Student: The target is a bacterial type II toxin-antitoxin system HicA family toxin, and the binder is a nanobody.

The target's sequence: MRLPRDLRGADLQRALQRPGYRATRQRGSHVRATTMVNGKHHEVIPLHDPIKIGTMSSILKSVASHHEVSVQDLLDLLDL

The starting design: EVQLVESGGGLVQAGGSLRLSCVASGIIIEGKWMAWYRQPPGNERDWVATILKTILSYADSVKGRFTVSRDNAKNTLYLQMNSLEPEDTATYYCWDRRRKIWGQGTLVTVSS

How does it sit?

Tutor: The structures and binding outcomes here are all computed rather than measured. Numbering is sequential along each chain, not by an antibody scheme. The binder's CDR2 makes most of the contacts: L52 rests on the target's V69, K53 on E68 and V69, and I55 on P19, H67 and L77, while T54 touches N38 and hydrogen-bonds to H67. W33 in CDR1 lies against the target's helical D73, D76 and L77, and R97 in CDR3 forms a salt bridge with D76.

Student: The first step edits the binder from M to L at position 34 and S to A at 57. Is the predicted effect on affinity positive, negative or null?

Tutor: Positive, making this the best design so far. Position 34 in CDR1 has no lasting target contact either way. In CDR2, S57 grazes the target's R18, and A57 grazes L77 too. A methyl may suit that leucine better than a hydroxyl, but such faint contacts explain little, and either edit could be responsible.

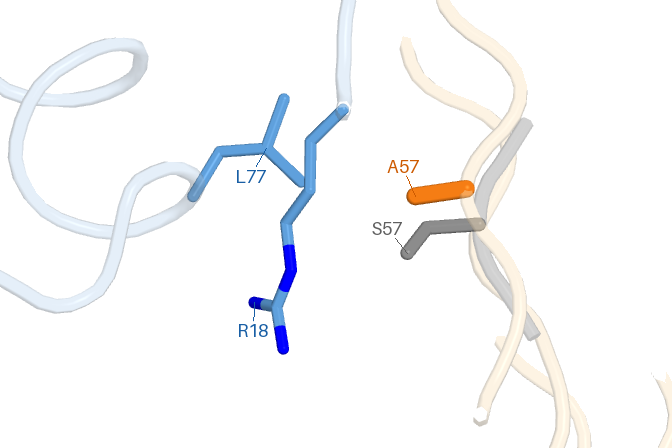
S to A at binder position 57 near the target's R18 and L77, with the old side chain gray, the new one orange and target residues blue. These views use one predicted model apiece and draw its polar contacts as dashes; the discussion ignores those that don't recur across predictions.

Student: Keeping both, is K to R at position 53 predicted to impair binding?

Tutor: No, predicted binding is left about intact. Both residues lie against the target's E68 and V69 and pair with E68's negative charge. Arginine adds a hydrogen bond to E68's backbone without evident benefit, so lysine stays.

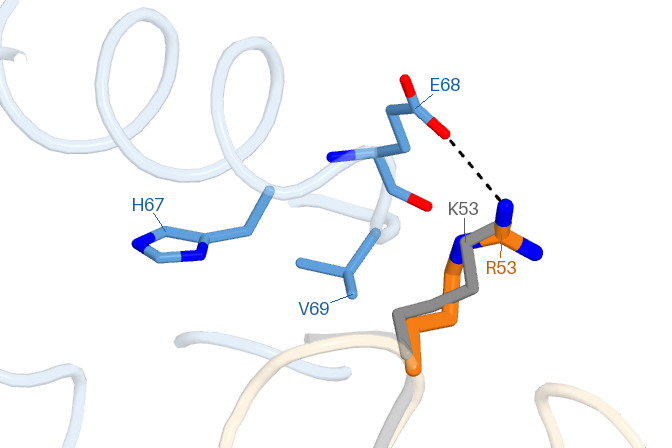
K to R at binder position 53, with the target's H67, E68 and V69.

Student: Do T to V at position 50 and L to V at 56 make the modelled binder stickier?

Tutor: No, it is predicted to be less sticky, so neither is kept. In CDR2, V50 presses on the target's L77, which threonine only brushed, and position 56 still just skims R18. The binder's L52 gains D73 and L77, but W33 loses D73, and framework K63 nears the target's similarly positive R22. Those shifts may outweigh the added packing.

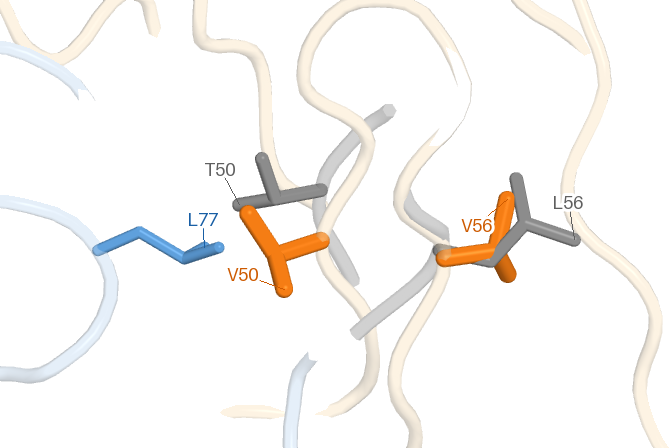
T to V at binder position 50 and L to V at 56, with the target's L77.

Student: What is the predicted effect on affinity of L to F at position 52 with R to N at 98?

Tutor: Strongly negative, and both are dropped. L52 sat against the target's V69, and R98 in CDR3 formed a salt bridge with D73. The variant has no reliable placement. The ring may fit poorly, the lost charge may matter, or both.

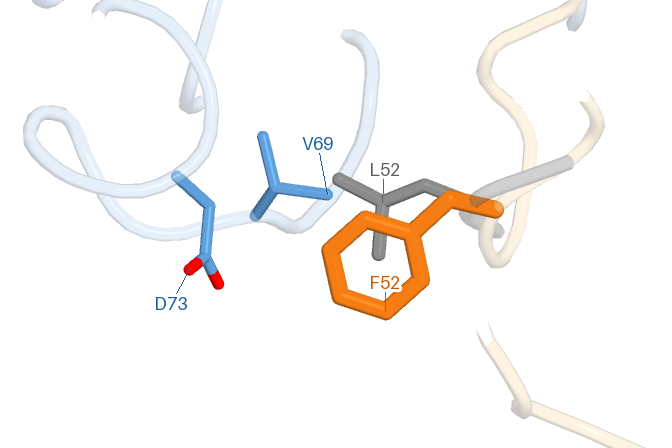
L to F at binder position 52, with the target's V69 and D73.

Student: Is K to T at position 53 expected to impair binding?

Tutor: Yes, predicted binding is severely impaired, with no convincing docked arrangement, so K53 remains. Threonine is short and neutral, unlikely to replace lysine's salt bridge to the target's E68 or its reach over V69. Since arginine was tolerated, this position seems to need a long, positive side chain.

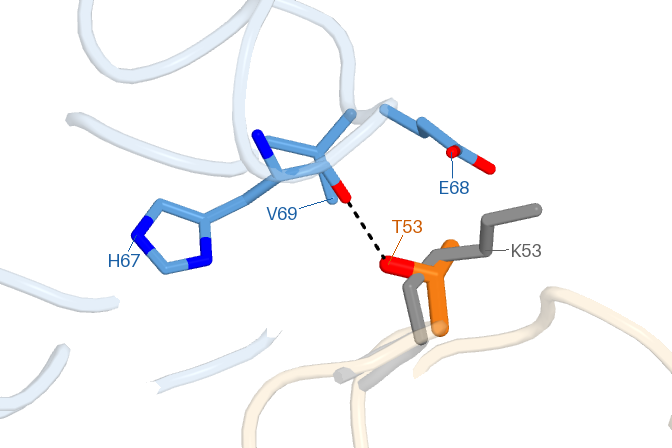
K to T at binder position 53, with the target's H67, E68 and V69.

Student: Does L to I at position 52, alone, make the binder stickier in the model?

Tutor: No, it is predicted to be far less sticky, and leucine stays. L52's contact with the target's V69 gives way to an uncertain pose. Isoleucine is equally large and similarly greasy but branches nearer the backbone, so shape probably matters here.

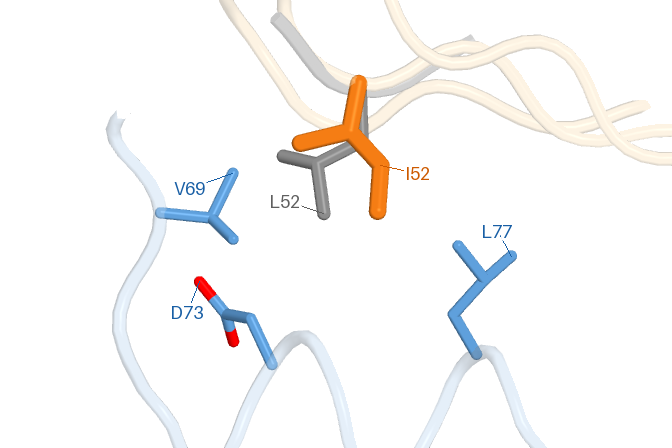
L to I at binder position 52, with the target's V69, D73 and L77.

Student: Is the computed effect of T to G at position 54 positive, negative or null?

Tutor: Negative for predicted affinity, so it is set aside. T54 touched the target's N38 and hydrogen-bonded to H67, whereas the glycine variant cannot be placed with confidence. Removing the side chain plausibly sacrifices those contacts and loosens CDR2.

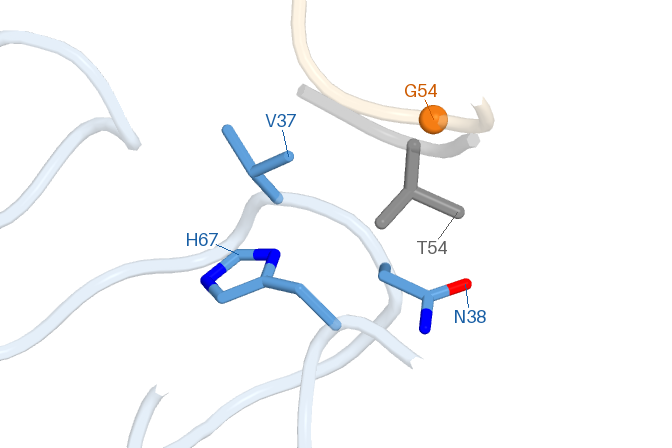
T to G at binder position 54, with the target's V37, N38 and H67.

Student: Would W to R at position 33 impair modelled binding?

Tutor: Yes, predicted binding is impaired, and the edit is dropped. Tryptophan covered the target's D73, D76 and L77. Arginine might seem a natural partner for two aspartates, yet no trustworthy pose emerges. Perhaps this spot favors nonpolar packing over another charge beside the binder's R97 and R98.

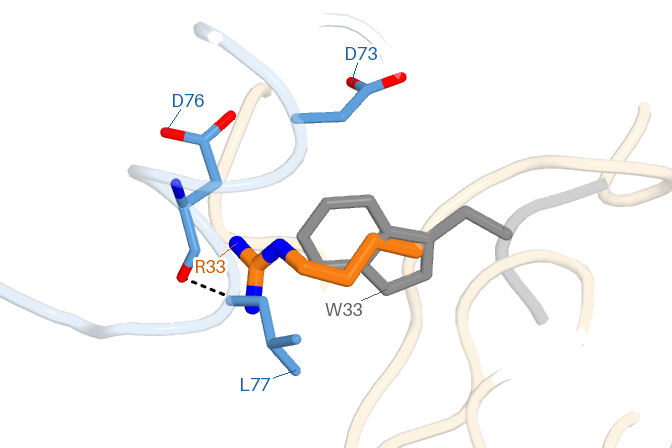
W to R at binder position 33, with the target's D73, D76 and L77.

Student: Are I to P at position 55 and R to L at 98 predicted to make it stickier?

Tutor: No, far less sticky by prediction, with no dependable pose, so neither stays. I55 nestled among the target's P19, H67 and L77, and R98 paired with D73. Proline shortens that hydrophobic contact and constrains the backbone, while leucine removes the charge. Either could account for the loss.

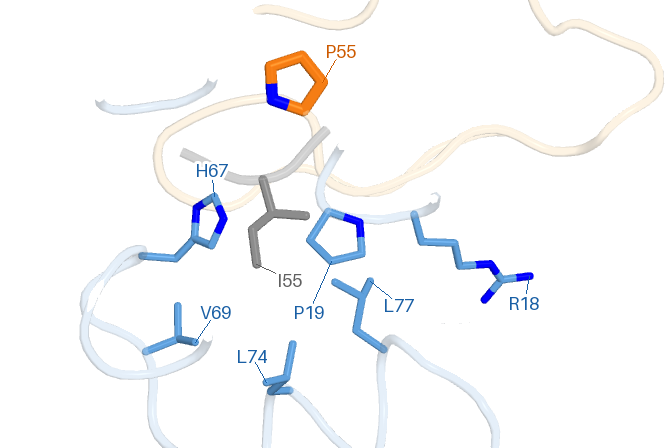
I to P at binder position 55, laid onto the earlier design's pose, with the target's R18, P19, H67, V69, L74 and L77.

Student: Which way does R to W at position 97 move predicted affinity?

Tutor: Sharply down, so it is discarded. R97 leaned on the target's D76 and formed a salt bridge with it; with tryptophan the placement is uncertain. A bulky neutral ring probably cannot substitute for a positive charge facing this acidic helix.

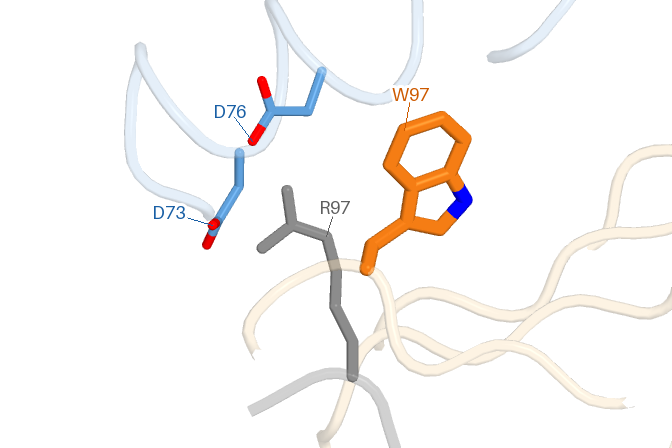
R to W at binder position 97, with the target's D73 and D76.

Student: Is R to P at that position predicted to impair binding?

Tutor: Yes, severely, and it is dropped too. Proline cannot make arginine's salt bridge to the target's D76, may distort CDR3, and leaves no reliable pose. Two very different neutral residues faring alike suggests that the charge matters.

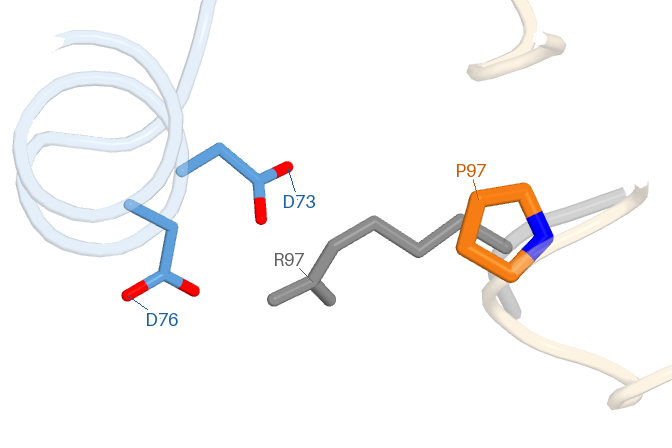
R to P at binder position 97, laid onto the earlier design's pose, with the target's D73 and D76.

Student: Do T to N at position 54 and R to K at 97 make the modelled binder stickier?

Tutor: Yes, it is predicted to be stickier, and becomes the best design so far. N54 still touches the target's N38 and now hydrogen-bonds to it instead of H67. K97 keeps arginine's contacts with D76 and adds a salt bridge to D73. Amide pairing and a better-placed charge could both help, but this step cannot separate them.

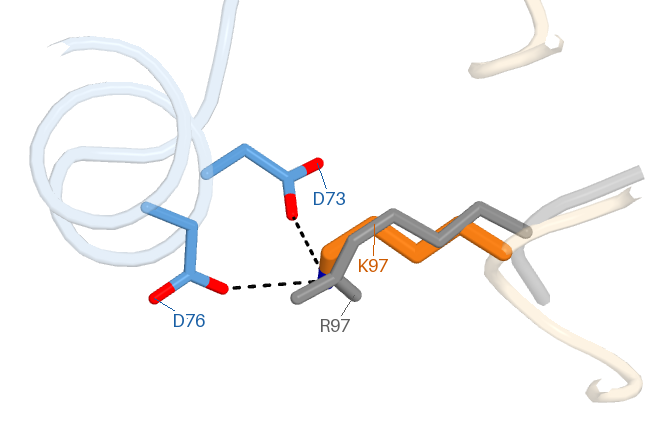
R to K at binder position 97, with the target's D73 and D76.

Student: From that design, what is the predicted effect of reverting N to T at position 54 and A to S at 57?

Tutor: Strongly negative for predicted affinity, so N54 and A57 stay. T54 hydrogen-bonds to the target's H67 again, rather than N38. A57 had settled against R18, whereas serine only grazes R18 and L77. The binder's K97, though unedited, loses its hold on D73 and D76, suggesting that changes in CDR2 affect how CDR3 meets the target.

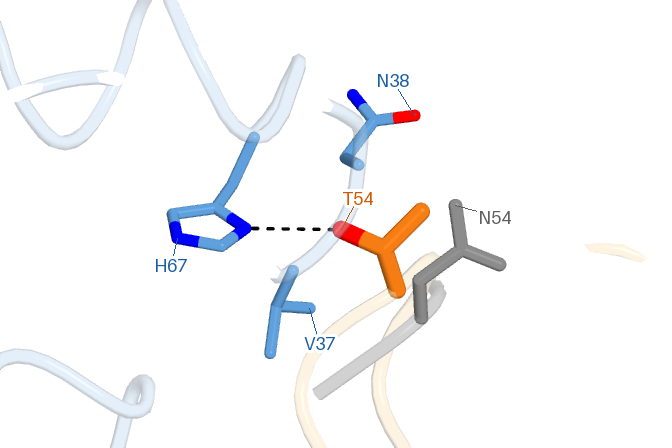
N to T at binder position 54, with the target's V37, N38 and H67.

Student: Are K to R at position 53 and A to S at 57 expected to impair binding?

Tutor: Yes, predicted binding is badly impaired, and neither is kept. K53 lay against the target's E68 and V69, and A57 against R18; now the pose is uncertain. Arginine was harmless in an earlier background, and serine features in both of these setbacks. That casts suspicion on serine, though no variant isolates it.

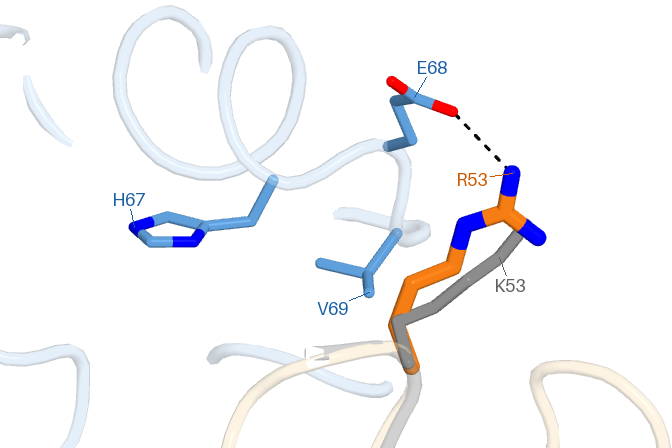
K to R at binder position 53, with the target's H67, E68 and V69.

Student: Do N to L at position 54 and K to N at 97 make it stickier in the model?

Tutor: No, it is predicted to be much less sticky, with no credible placement, so both are dropped. Leucine's side chain cannot hydrogen-bond to the target's N38, and asparagine cannot replace lysine's salt bridges to D73 and D76. Either loss might suffice.

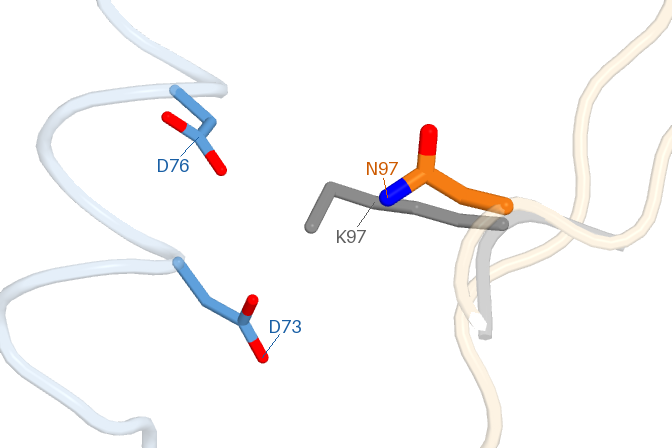
K to N at binder position 97, laid onto the earlier design's pose, with the target's D73 and D76.

Student: Is the predicted effect of I to G at position 55 and A to P at 57 positive, negative or null?

Tutor: Strongly negative for predicted affinity, and neither is carried forward. G55 merely brushes the target's V37, abandoning P19, H67 and L77, while P57 meets P19 and G20 instead of R18. The binder shifts: W33 moves from D73 and D76 to H67 and V69, L52 leaves V69, and framework W47 meets Q17. Losing isoleucine may remove an anchor, though proline could also reshape the loop.

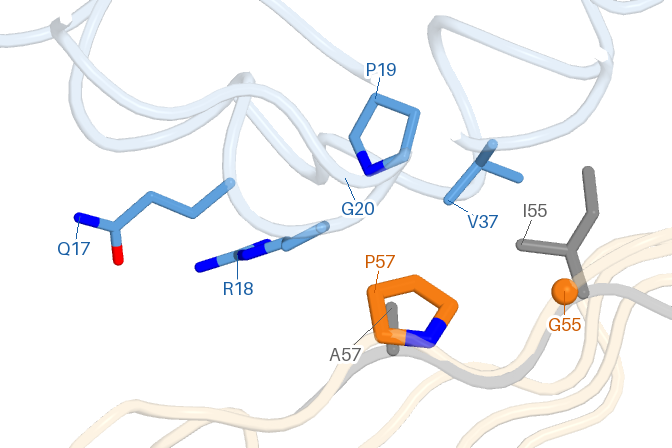
I to G at binder position 55 and A to P at 57, the old binder laid onto the new pose, with the target's Q17, R18, P19, G20 and V37.

Student: Would W to V at position 33 impair modelled binding?

Tutor: No, it greatly improves predicted binding, giving the best design so far. Valine keeps tryptophan's contacts with the target's D73 and D76 but gives up L77. The binder's L52 now reaches D73 and L77, and K53 hydrogen-bonds to E68's backbone, although K97 loses its salt bridges to D73 and D76. A compact nonpolar residue, unlike the long, charged arginine tried earlier, may let CDR2 settle closer.

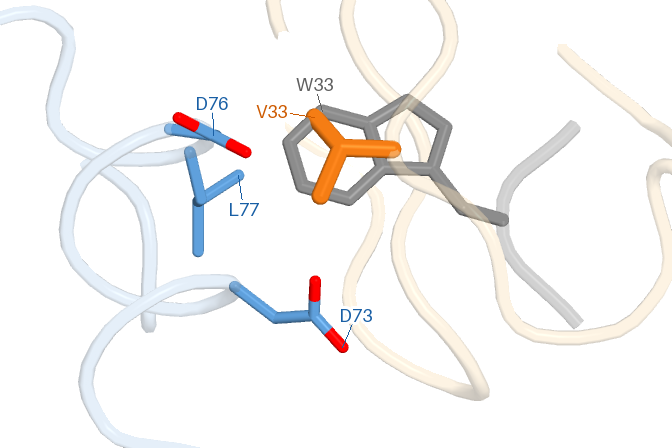
W to V at binder position 33, with the target's D73, D76 and L77.

Student: With V33 in place, are L to N at position 52 and I to T at 55 predicted to make it stickier?

Tutor: No, far less sticky by prediction, so neither is kept. L52 covered the target's V69, D73 and L77, and I55 covered P19, H67 and L77. The variant has no reliable pose, probably because polar replacements suit this largely hydrophobic patch poorly.

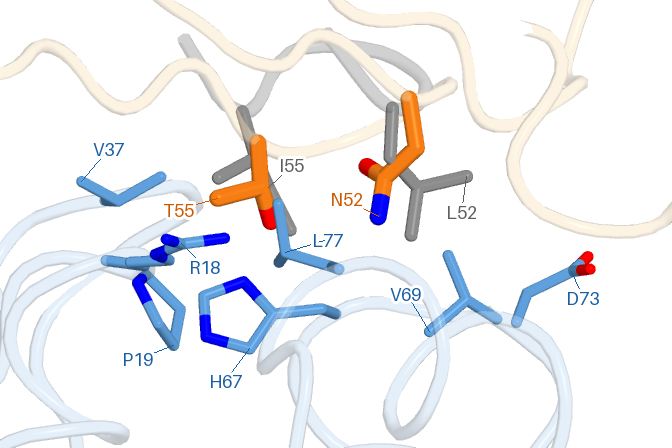
I to T at binder position 55 and L to N at 52, laid onto the earlier design's pose, with the target's R18, P19, V37, H67, V69, D73 and L77.

Student: Which design is best overall?

Tutor: The one carrying V33, L34, N54, A57 and K97. Its interface is confidently modelled, and it is predicted to bind far better than the start.

Its sequence: EVQLVESGGGLVQAGGSLRLSCVASGIIIEGKVLAWYRQPPGNERDWVATILKNILAYADSVKGRFTVSRDNAKNTLYLQMNSLEPEDTATYYCWDKRRKIWGQGTLVTVSS

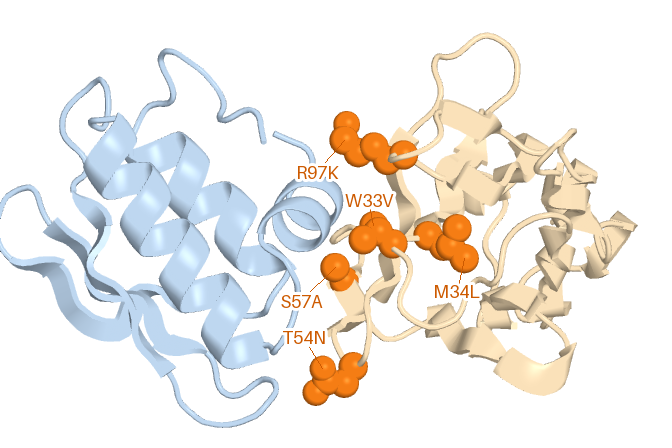
The whole final complex, with the target pale blue, the binder pale orange and side chains that differ from the start as orange spheres.

Student: So what does this target want from a binder?

Tutor: The predictions favor a hydrophobic center ringed by polar contacts. The binder's L52 and I55 cover the target's P19, V69 and L77, with a small nonpolar residue at 33 beside them. Position 53 suits a long, positive side chain facing E68. Positive residues at 97 and 98 face the acidic stretch: in the final model, K97 pairs with the target's D79, and R98 with D73 and D76. Asparagine at 54 bonding to N38 and alanine at 57 against R18 also appear favored, though neither was changed alone. The binder's framework helps, with Y37 hydrogen-bonding to D79 and W47 resting on R18.

The predictions disfavor arginine or tryptophan's bulk at 33, isoleucine at 52, threonine at 53, glycine at 54 and neutral residues at 97. Paired edits also caution against polar residues at 52 and 55, glycine or proline at 55, serine or proline at 57, and losing the charge at 98.